Designing a minibinder against ammonia monooxygenase

This site on bacterial ammonia monooxygenase poses a problem of mixed chemistry. Its strands and loops set aromatic and aliphatic side chains among charged ones and exposed backbone. A binder, here 75 residues long, must cover nonpolar surface while compensating the polar groups it strips of water.

Target sequence: MPKLMRLDQKTVRDPEYLFWCPGCGDNHWFKTTGKEPRWTFNGDMERPTVHASILVKSANRESDRTCHLFIQDGRIQYLNDCSHDLAGQTVNMEDVGQ

Starting binder: MTKEELKKELIKLFIELSKKYGKPPEFAHGGGVYFSKKKFSKEEIESAMNILLQVIEVYSPKFIEAMIKKMKKQQ

Predicted starting complex, target first:
């Protein structure tokens, strides 16, 4: 079962992939082409590896919300600077469908 | 609730919040430092709805429920 959802090219300019972040209780995405920021992706929807890290940070004046992670072999490795309860932990990615 | 009932509730919330704030509610966050724009055109809101519709066709009810909870916090 896939860990990523690829968005339809009709609705986005660049290939974008969504995944569930259990730490944030929300979706994150990355893209592999177009303008920065860009990531590399091994093409494996079941056991994705994505380089480099993904940093999601609020753009408002209250910057308490940080999610910082690596995706390696279908697992999320959260860095210690995450503002949520999974900071510093490694978890299996959730399957996005059933 | 059935998946279909959850999808309808999420769509209803998206429409209500989009109308209230003039921009779509947040349901996904991209990598990098980001900020939402203050105003979206009707076409941009419709594009965000199209992405939401793709997500809810694929996602399990568990995640749709979590998305509803997050959107309700944006009310």

All structures and binding outcomes here are computational estimates, and none has been measured.

In the starting model, a binder loop makes backbone hydrogen bonds to the target's strands, from His29 to target Asn27 and Trp29, Gly31 to target Trp29, Gly32 to target Leu55, and Tyr34 to target Lys57. The binder's second helix lies against target Met5, Leu7, Asp8 and Thr11, and its third against target Trp20 and Glu94. This is the initial working design. Each new design is made from the working design and compared with it.

The first design carries Gly30Phe + Tyr59Ile + Phe63Val + Lys70Glu, and predicted affinity falls sharply. Binder Tyr59 had hydrogen-bonded to target Asn27, and binder Phe63 had covered target Trp20, Glu94 and Val96. The variant cannot be placed reliably on the target, so there are no new contacts to read, and no single mutation can be blamed.

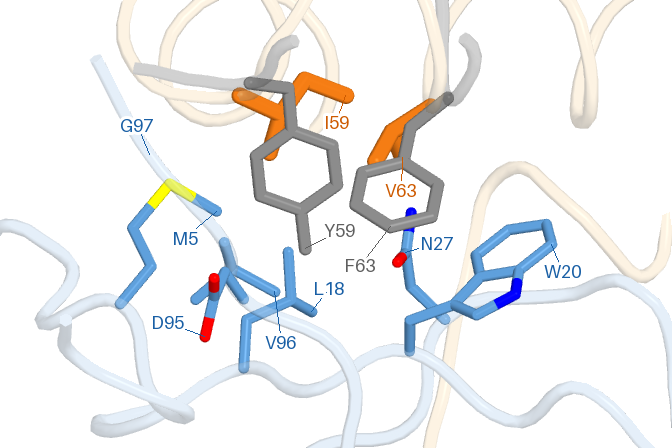
Tyr59Ile and Phe63Val near target Trp20, Asn27 and Val96, with old side chains gray, new ones orange and target residues blue. Each close-up shows one of several predicted models, with close polar atoms joined by dashes; only those that persist from model to model count as bonds in the text.

Phe35Tyr is expected to enhance affinity greatly. Binder Phe35 had no persistent contact, whereas Tyr35 rests against target Ser58 and forms backbone hydrogen bonds with target Lys57 and Ala59. These bonds do not use the added hydroxyl, so the more polar ring probably helps indirectly, by settling the loop along the target strand. This becomes the working design.

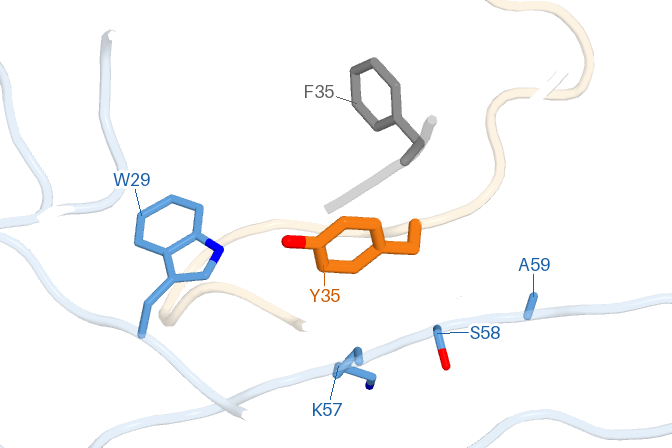
Phe35Tyr beside target Lys57, Ser58 and Ala59.

With Tyr59Ile alone, the binder is expected to be much weaker. The tyrosine had touched target Met5 and Val96 while hydrogen-bonding to target Asn27, and without it the model finds no dependable binding arrangement. Isoleucine is shorter, branches near the backbone and offers that amide no partner, any of which could matter.

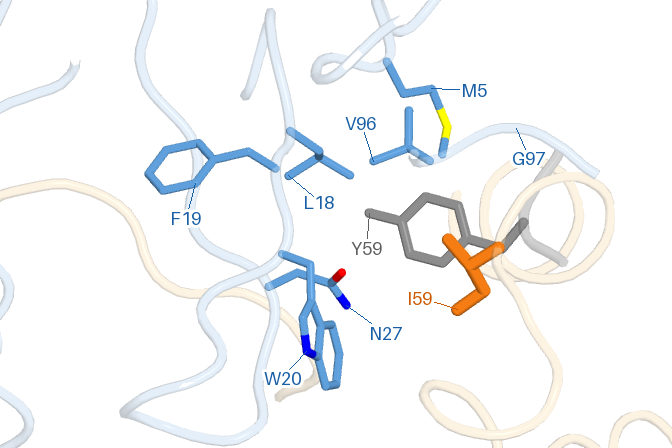
Tyr59Ile among target Met5, Asn27 and Val96.

Ser60Asp is strongly disfavored by the calculation. Binder Ser60 had made a backbone hydrogen bond with target Val96 and touched target Gln98, while the variant's placement is uncertain. One plausible cause is repulsion, since this end of the target chain already carries the acidic Glu94 and Asp95.

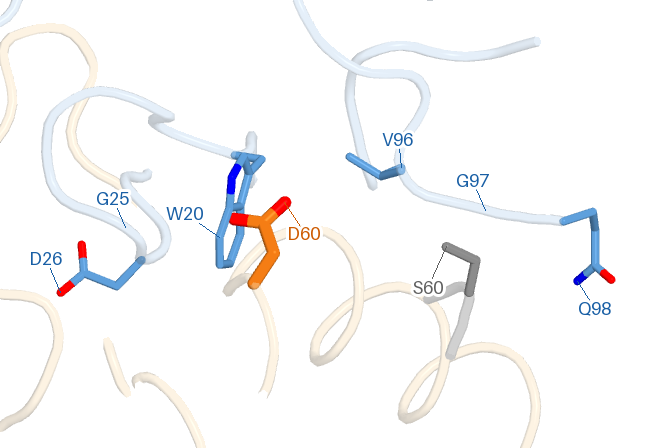
Ser60Asp laid onto the earlier design's pose, near target Val96, Gly97 and Gln98.

For Ala28Glu + Gly31Trp + Met67Leu + Lys70Tyr, predicted affinity falls steeply. Binder Ala28 had sat against target Asn27, Gly31 had paired with the backbone of target Trp29, Met67 had touched target Trp20, and Lys70 had bonded to the backbone of target Cys24. No trustworthy complex emerges. Tryptophan may crowd the closely paired loop, but its effect cannot be separated from the others.

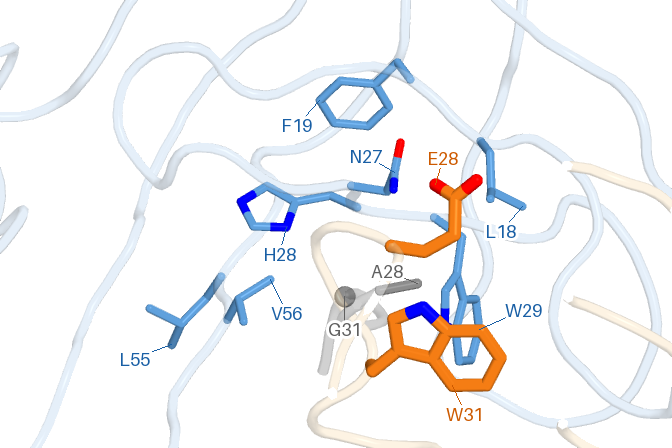
Gly31Trp and Ala28Glu laid onto the earlier design's pose, by target Asn27, Trp29 and Leu55.

Glu26Ala + Ser36Leu + Tyr59Leu + Lys70Ile is expected to reduce affinity substantially. Binder Leu36 finds new contact with target Ser58 and Ala59, but Leu59 only grazes target Met5 and Asn27, losing the hydrogen bond to the latter. Binder Ile70 gives up the bond to target Cys24, and Ala26 has no lasting contact. Taken together, the added nonpolar contact apparently fails to repay the lost interactions.

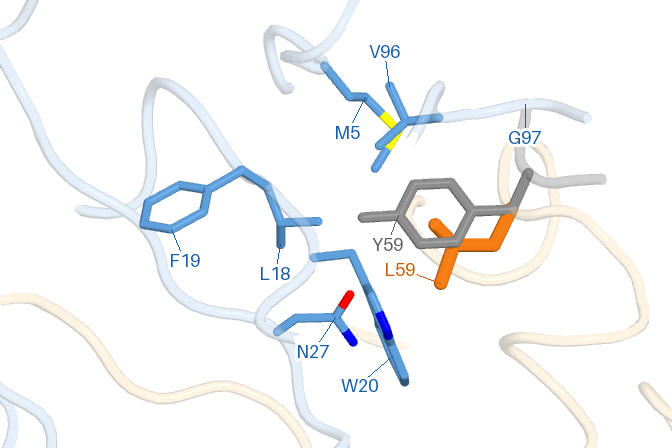
Tyr59Leu near target Met5, Asn27 and Val96.

The calculation heavily disfavors Met67Glu. Binder Met67 had leaned on target Trp20, and the glutamate variant has no well-defined position on the target. Methionine's flexible, nonpolar chain suits an indole ring, whereas a carboxylate there would probably shed water without finding a compensating partner.

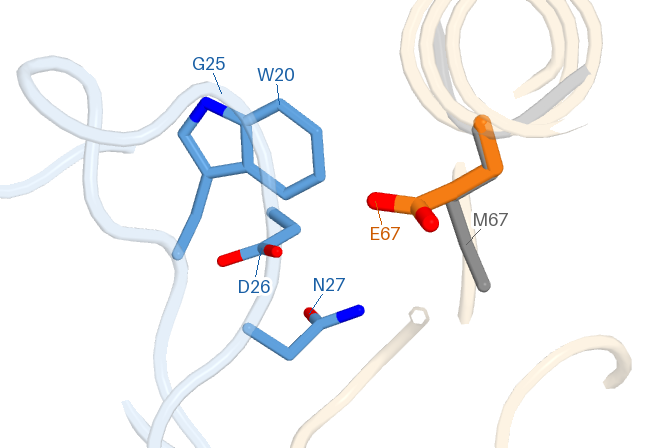
Met67Glu laid onto the earlier design's pose, beside target Trp20 and Gly25.

Glu26Asn + Tyr59Asp + Phe63Leu + Lys70Arg is expected to give a far weaker binder. Binder Arg70 gains a salt bridge with target Asp26, though it remains near the like charge of target Arg65. Meanwhile binder Asp59 loses the hydrogen bond to target Asn27, and Leu63 keeps target Trp20 but leaves Glu94, Asp95 and Val96. A new ion pair seems insufficient when the hold on the target's tail loosens.

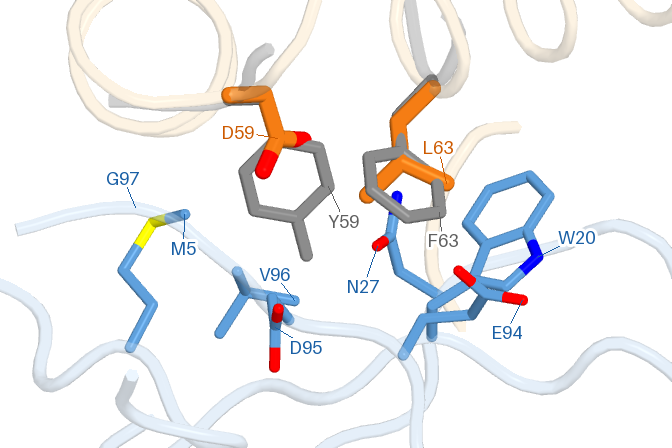
Tyr59Asp and Phe63Leu near target Trp20, Asn27, Glu94 and Val96.

Predicted affinity falls with His29Tyr + Tyr35Asp + Tyr59Arg + Lys70Gln. Binder Arg59 preserves the hydrogen bond to target Asn27, and Gln70 preserves the bond to target Cys24. However, binder Tyr29 loses the backbone pairing with target Asn27 and Trp29, and Asp35 loses it with target Lys57 and Ala59. Fraying at both ends of the loop is a reasonable explanation, although no mutation is isolated.

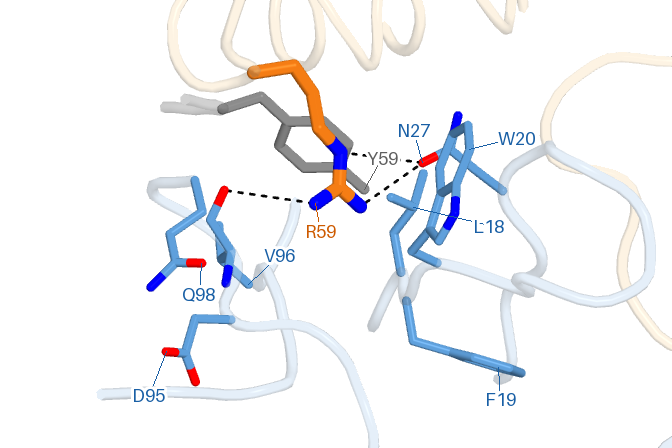
Tyr59Arg near target Trp20, Asn27 and Val96.

Phe63Ile is expected to reduce affinity by a wide margin. Binder Ile63 still touches target Trp20 and Glu94 but no longer reaches Asp95 or Val96. Nearby, binder Tyr59 loses target Met5, and Ser60 loses its backbone bond with target Val96. As with leucine, reach toward the target's tail appears to be missing, and hydrophobicity alone does not replace it.

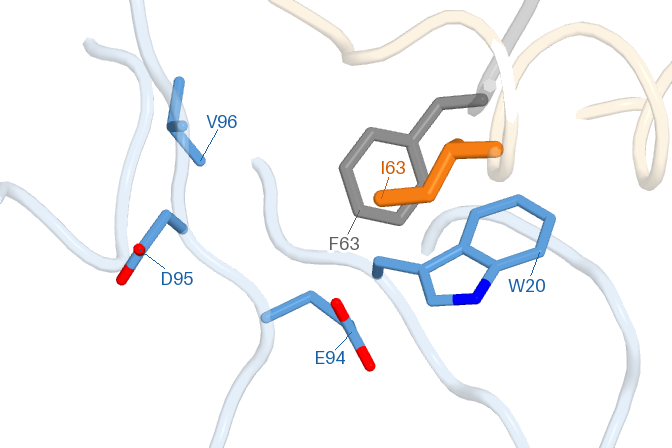
Phe63Ile among target Trp20, Glu94, Asp95 and Val96.

Glu26Asp + Ser47Gln + Tyr59Gln + Phe63Lys is favored by the calculation. Binder Lys63 lies along target Trp20, forms a salt bridge with target Glu94 as binder Lys62 gives up its own, and hydrogen-bonds to the backbone of target Asp95 and Gln98. Lysine suits this spot chemically, with a hydrocarbon stem for the ring and a charged tip for the acidic tail.

Binder Gln59 keeps the bond to target Asn27, showing that a ring is dispensable there in this combination. Binder Gln47 reaches the backbone of target Thr11, which serine had only brushed, while binder Asp26 stays peripheral. The credit belongs to the set, and all four mutations pass into the working design.

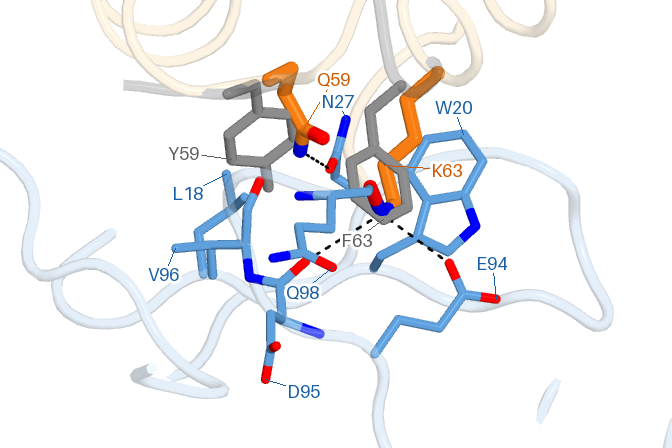
Phe63Lys and Tyr59Gln with target Trp20, Asn27, Glu94, Asp95 and Gln98.

Gly31Ala lowers predicted affinity. Binder Ala31 retains the backbone bond with target Trp29 and adds contact with target Phe30, Trp39 and Ile54. The contacts alone do not explain the loss. The methyl group may crowd the strands or restrict a backbone shape that glycine adopts easily, which would also fit the earlier tryptophan result.

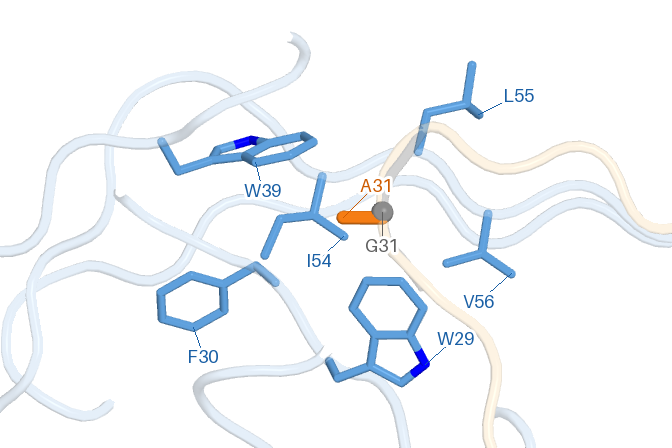
Gly31Ala beside target Trp29, Phe30, Trp39 and Ile54.

With His29Gln, predicted affinity rises. Binder Gln29 keeps the backbone pairing with target Asn27 and Trp29 and the contact with target Val56, while trading a hydrogen bond to target Asp26 for one to target Ser58. The loop also adjusts. Binder Asp26 bonds to target Ser58, Ala28 gains backbone bonds to target Asp26 and Trp29, and Phe27 releases target Asn27. A flexible amide may fit between these strands better than either a histidine or a tyrosine ring. Gln29 joins the working design.

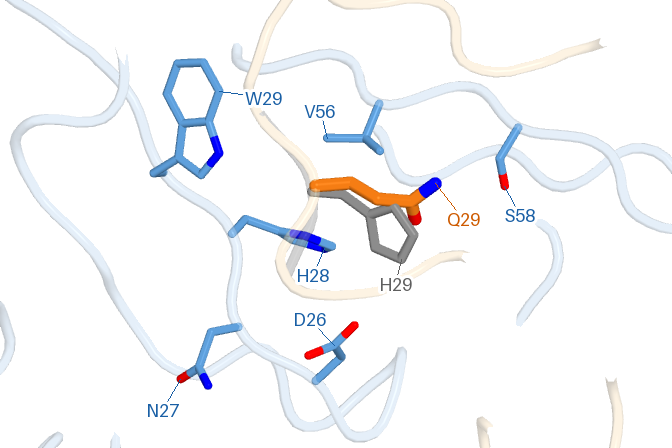
His29Gln among target Asp26, Asn27, Trp29, Val56 and Ser58.

Asp26Asn leaves predicted affinity essentially unchanged. Binder Asn26 loses the hydrogen bond to target Ser58 and only skims the surface, suggesting that neither this bond nor the charge contributes much. The working design keeps aspartate.

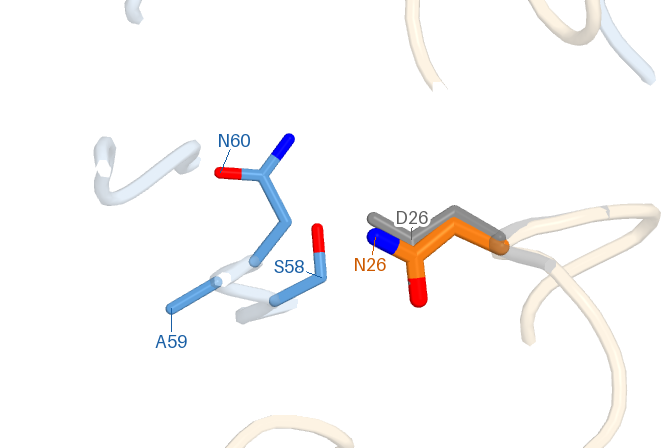
Asp26Asn near target Ser58, Ala59 and Asn60.

Lys63His is expected to make a much weaker binder. Binder His63 touches target Trp20 and hydrogen-bonds to target Glu94, but the salt bridge and the bonds to the backbone of target Asp95 and Gln98 disappear. The binder's second helix also loses bonds to target Thr11 and Arg13. Shorter and mostly neutral, histidine seems unable to engage the tail as lysine or the original phenylalanine does.

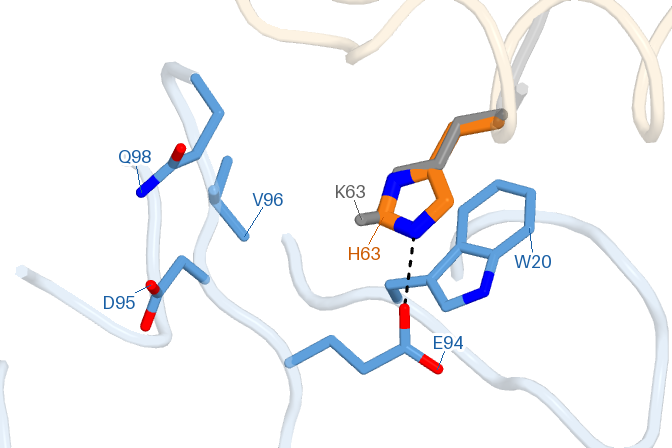
Lys63His with target Trp20, Glu94, Asp95 and Gln98.

The calculation disfavors Gln54Glu. Like glutamine, binder Glu54 touches target Leu7 and Asp8 and hydrogen-bonds to target Thr11 and the Asp8 backbone, so the contacts offer no explanation. Placing a negative charge next to target Asp8 is a possible cost.

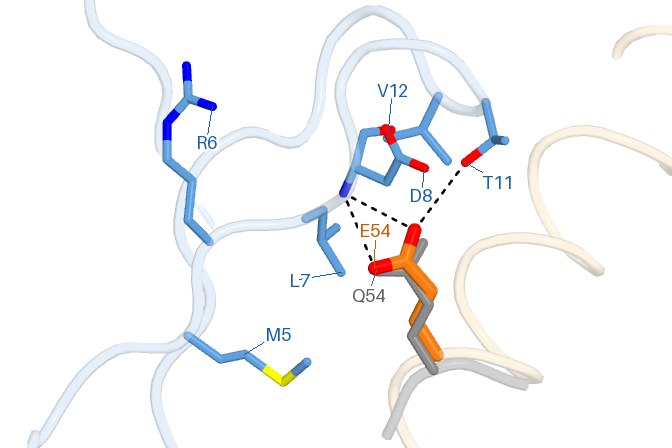
Gln54Glu beside target Leu7, Asp8 and Thr11.

Ile51Phe is expected to reduce affinity. Binder Phe51 keeps isoleucine's contacts with target Leu7 and Pro15 and extends to target Val12 and Trp29. Yet binder Gln29 loses its backbone pairing with target Trp29, and Gln47 loses its hold on target Val12 and Arg13. The larger ring probably gains its contacts by displacing its neighbors.

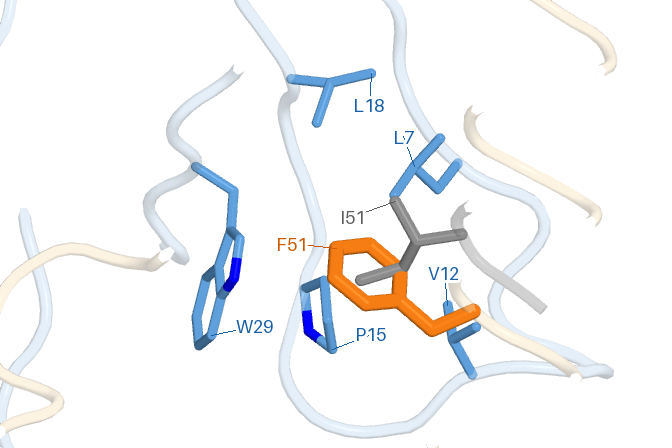
Ile51Phe among target Leu7, Val12, Pro15 and Trp29.

For Gln75Tyr, predicted affinity falls. The binder's terminal glutamine had no stable contact, and tyrosine now meets target Arg61. Elsewhere, binder Phe27 regains backbone bonds to target Asn27, while Ala28 and Gln29 lose theirs to target Asp26 and His28. This exchange does not clearly account for the result.

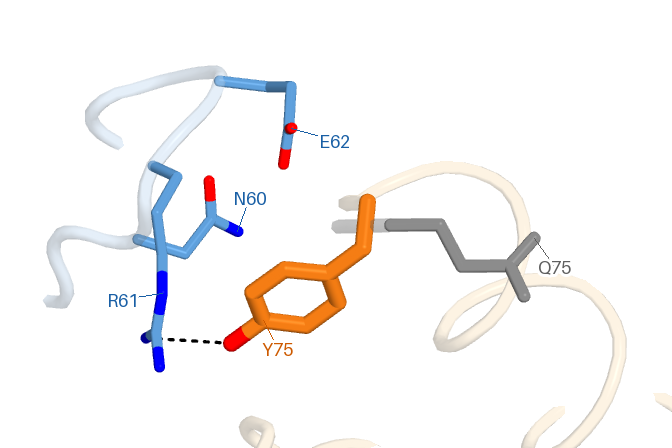
Gln75Tyr near target Asn60, Arg61 and Glu62.

Gln47Tyr is strongly disfavored by the calculation. Binder Gln47 had touched target Val12 and Pro15 and bonded to the backbone of target Arg13. Tyr47 keeps that bond and adds one to the backbone of target Asp14, but binder Asn50 lets go of target Thr11, and Gln29 loses its pairing with target Trp29. As at position 51, added bulk may shift the helix at the expense of interactions elsewhere.

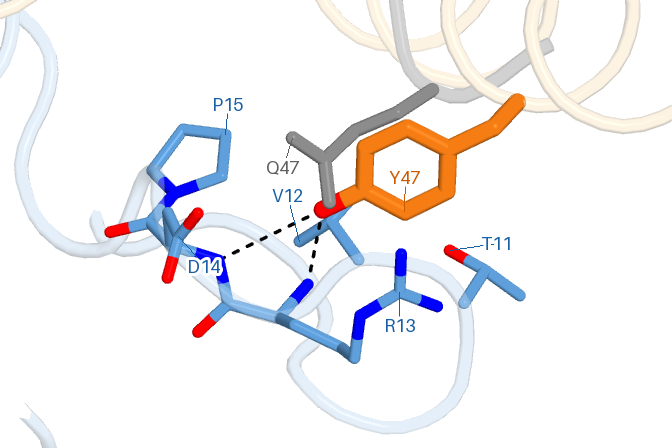
Gln47Tyr along target Thr11, Val12, Arg13, Asp14 and Pro15.

The best design overall carries Glu26Asp + His29Gln + Phe35Tyr + Ser47Gln + Tyr59Gln + Phe63Lys. It is expected to be a far stronger binder than the start, and its interface is modelled with confidence.

Final binder: MTKEELKKELIKLFIELSKKYGKPPDFAQGGGVYYSKKKFSKEEIEQAMNILLQVIEVQSPKKIEAMIKKMKKQQ

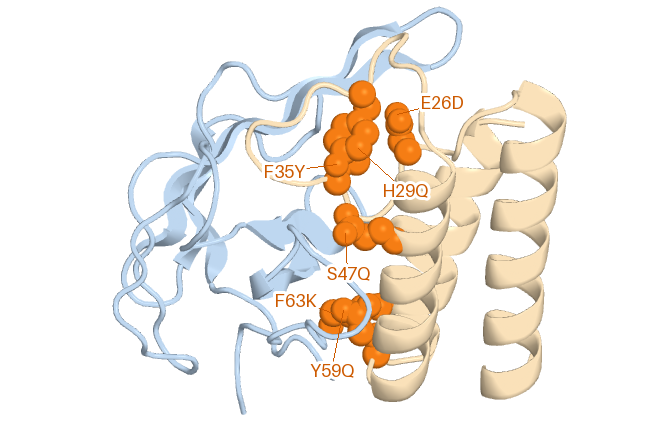
The whole final complex, with the target pale blue, the binder pale orange and side chains that differ from the start as orange spheres.

For this target, the predictions favor a binder loop that pairs its backbone with the target's strands, with glutamine at 29, glycine at 31 and tyrosine at 35. On the binder's second helix they favor moderate size, with glutamine at 47, isoleucine at 51 and neutral glutamine at 54, facing the target segment from Leu7 to Pro15. Binder position 59 does best with a side chain that can hydrogen-bond to target Asn27. Position 63 needs to span target Trp20 and the acidic tail, as lysine does in the best combination, with nonpolar Met67 beside the same ring.

The predictions disfavor acidic residues at binder positions 54, 60 and 67, isoleucine at 59, isoleucine or histidine at 63, and extra bulk at 31, 47 and 51. Added contacts, including one from tyrosine at the binder's terminus, are no guarantee of higher predicted affinity, especially when they disturb the backbone hydrogen bonds already in place.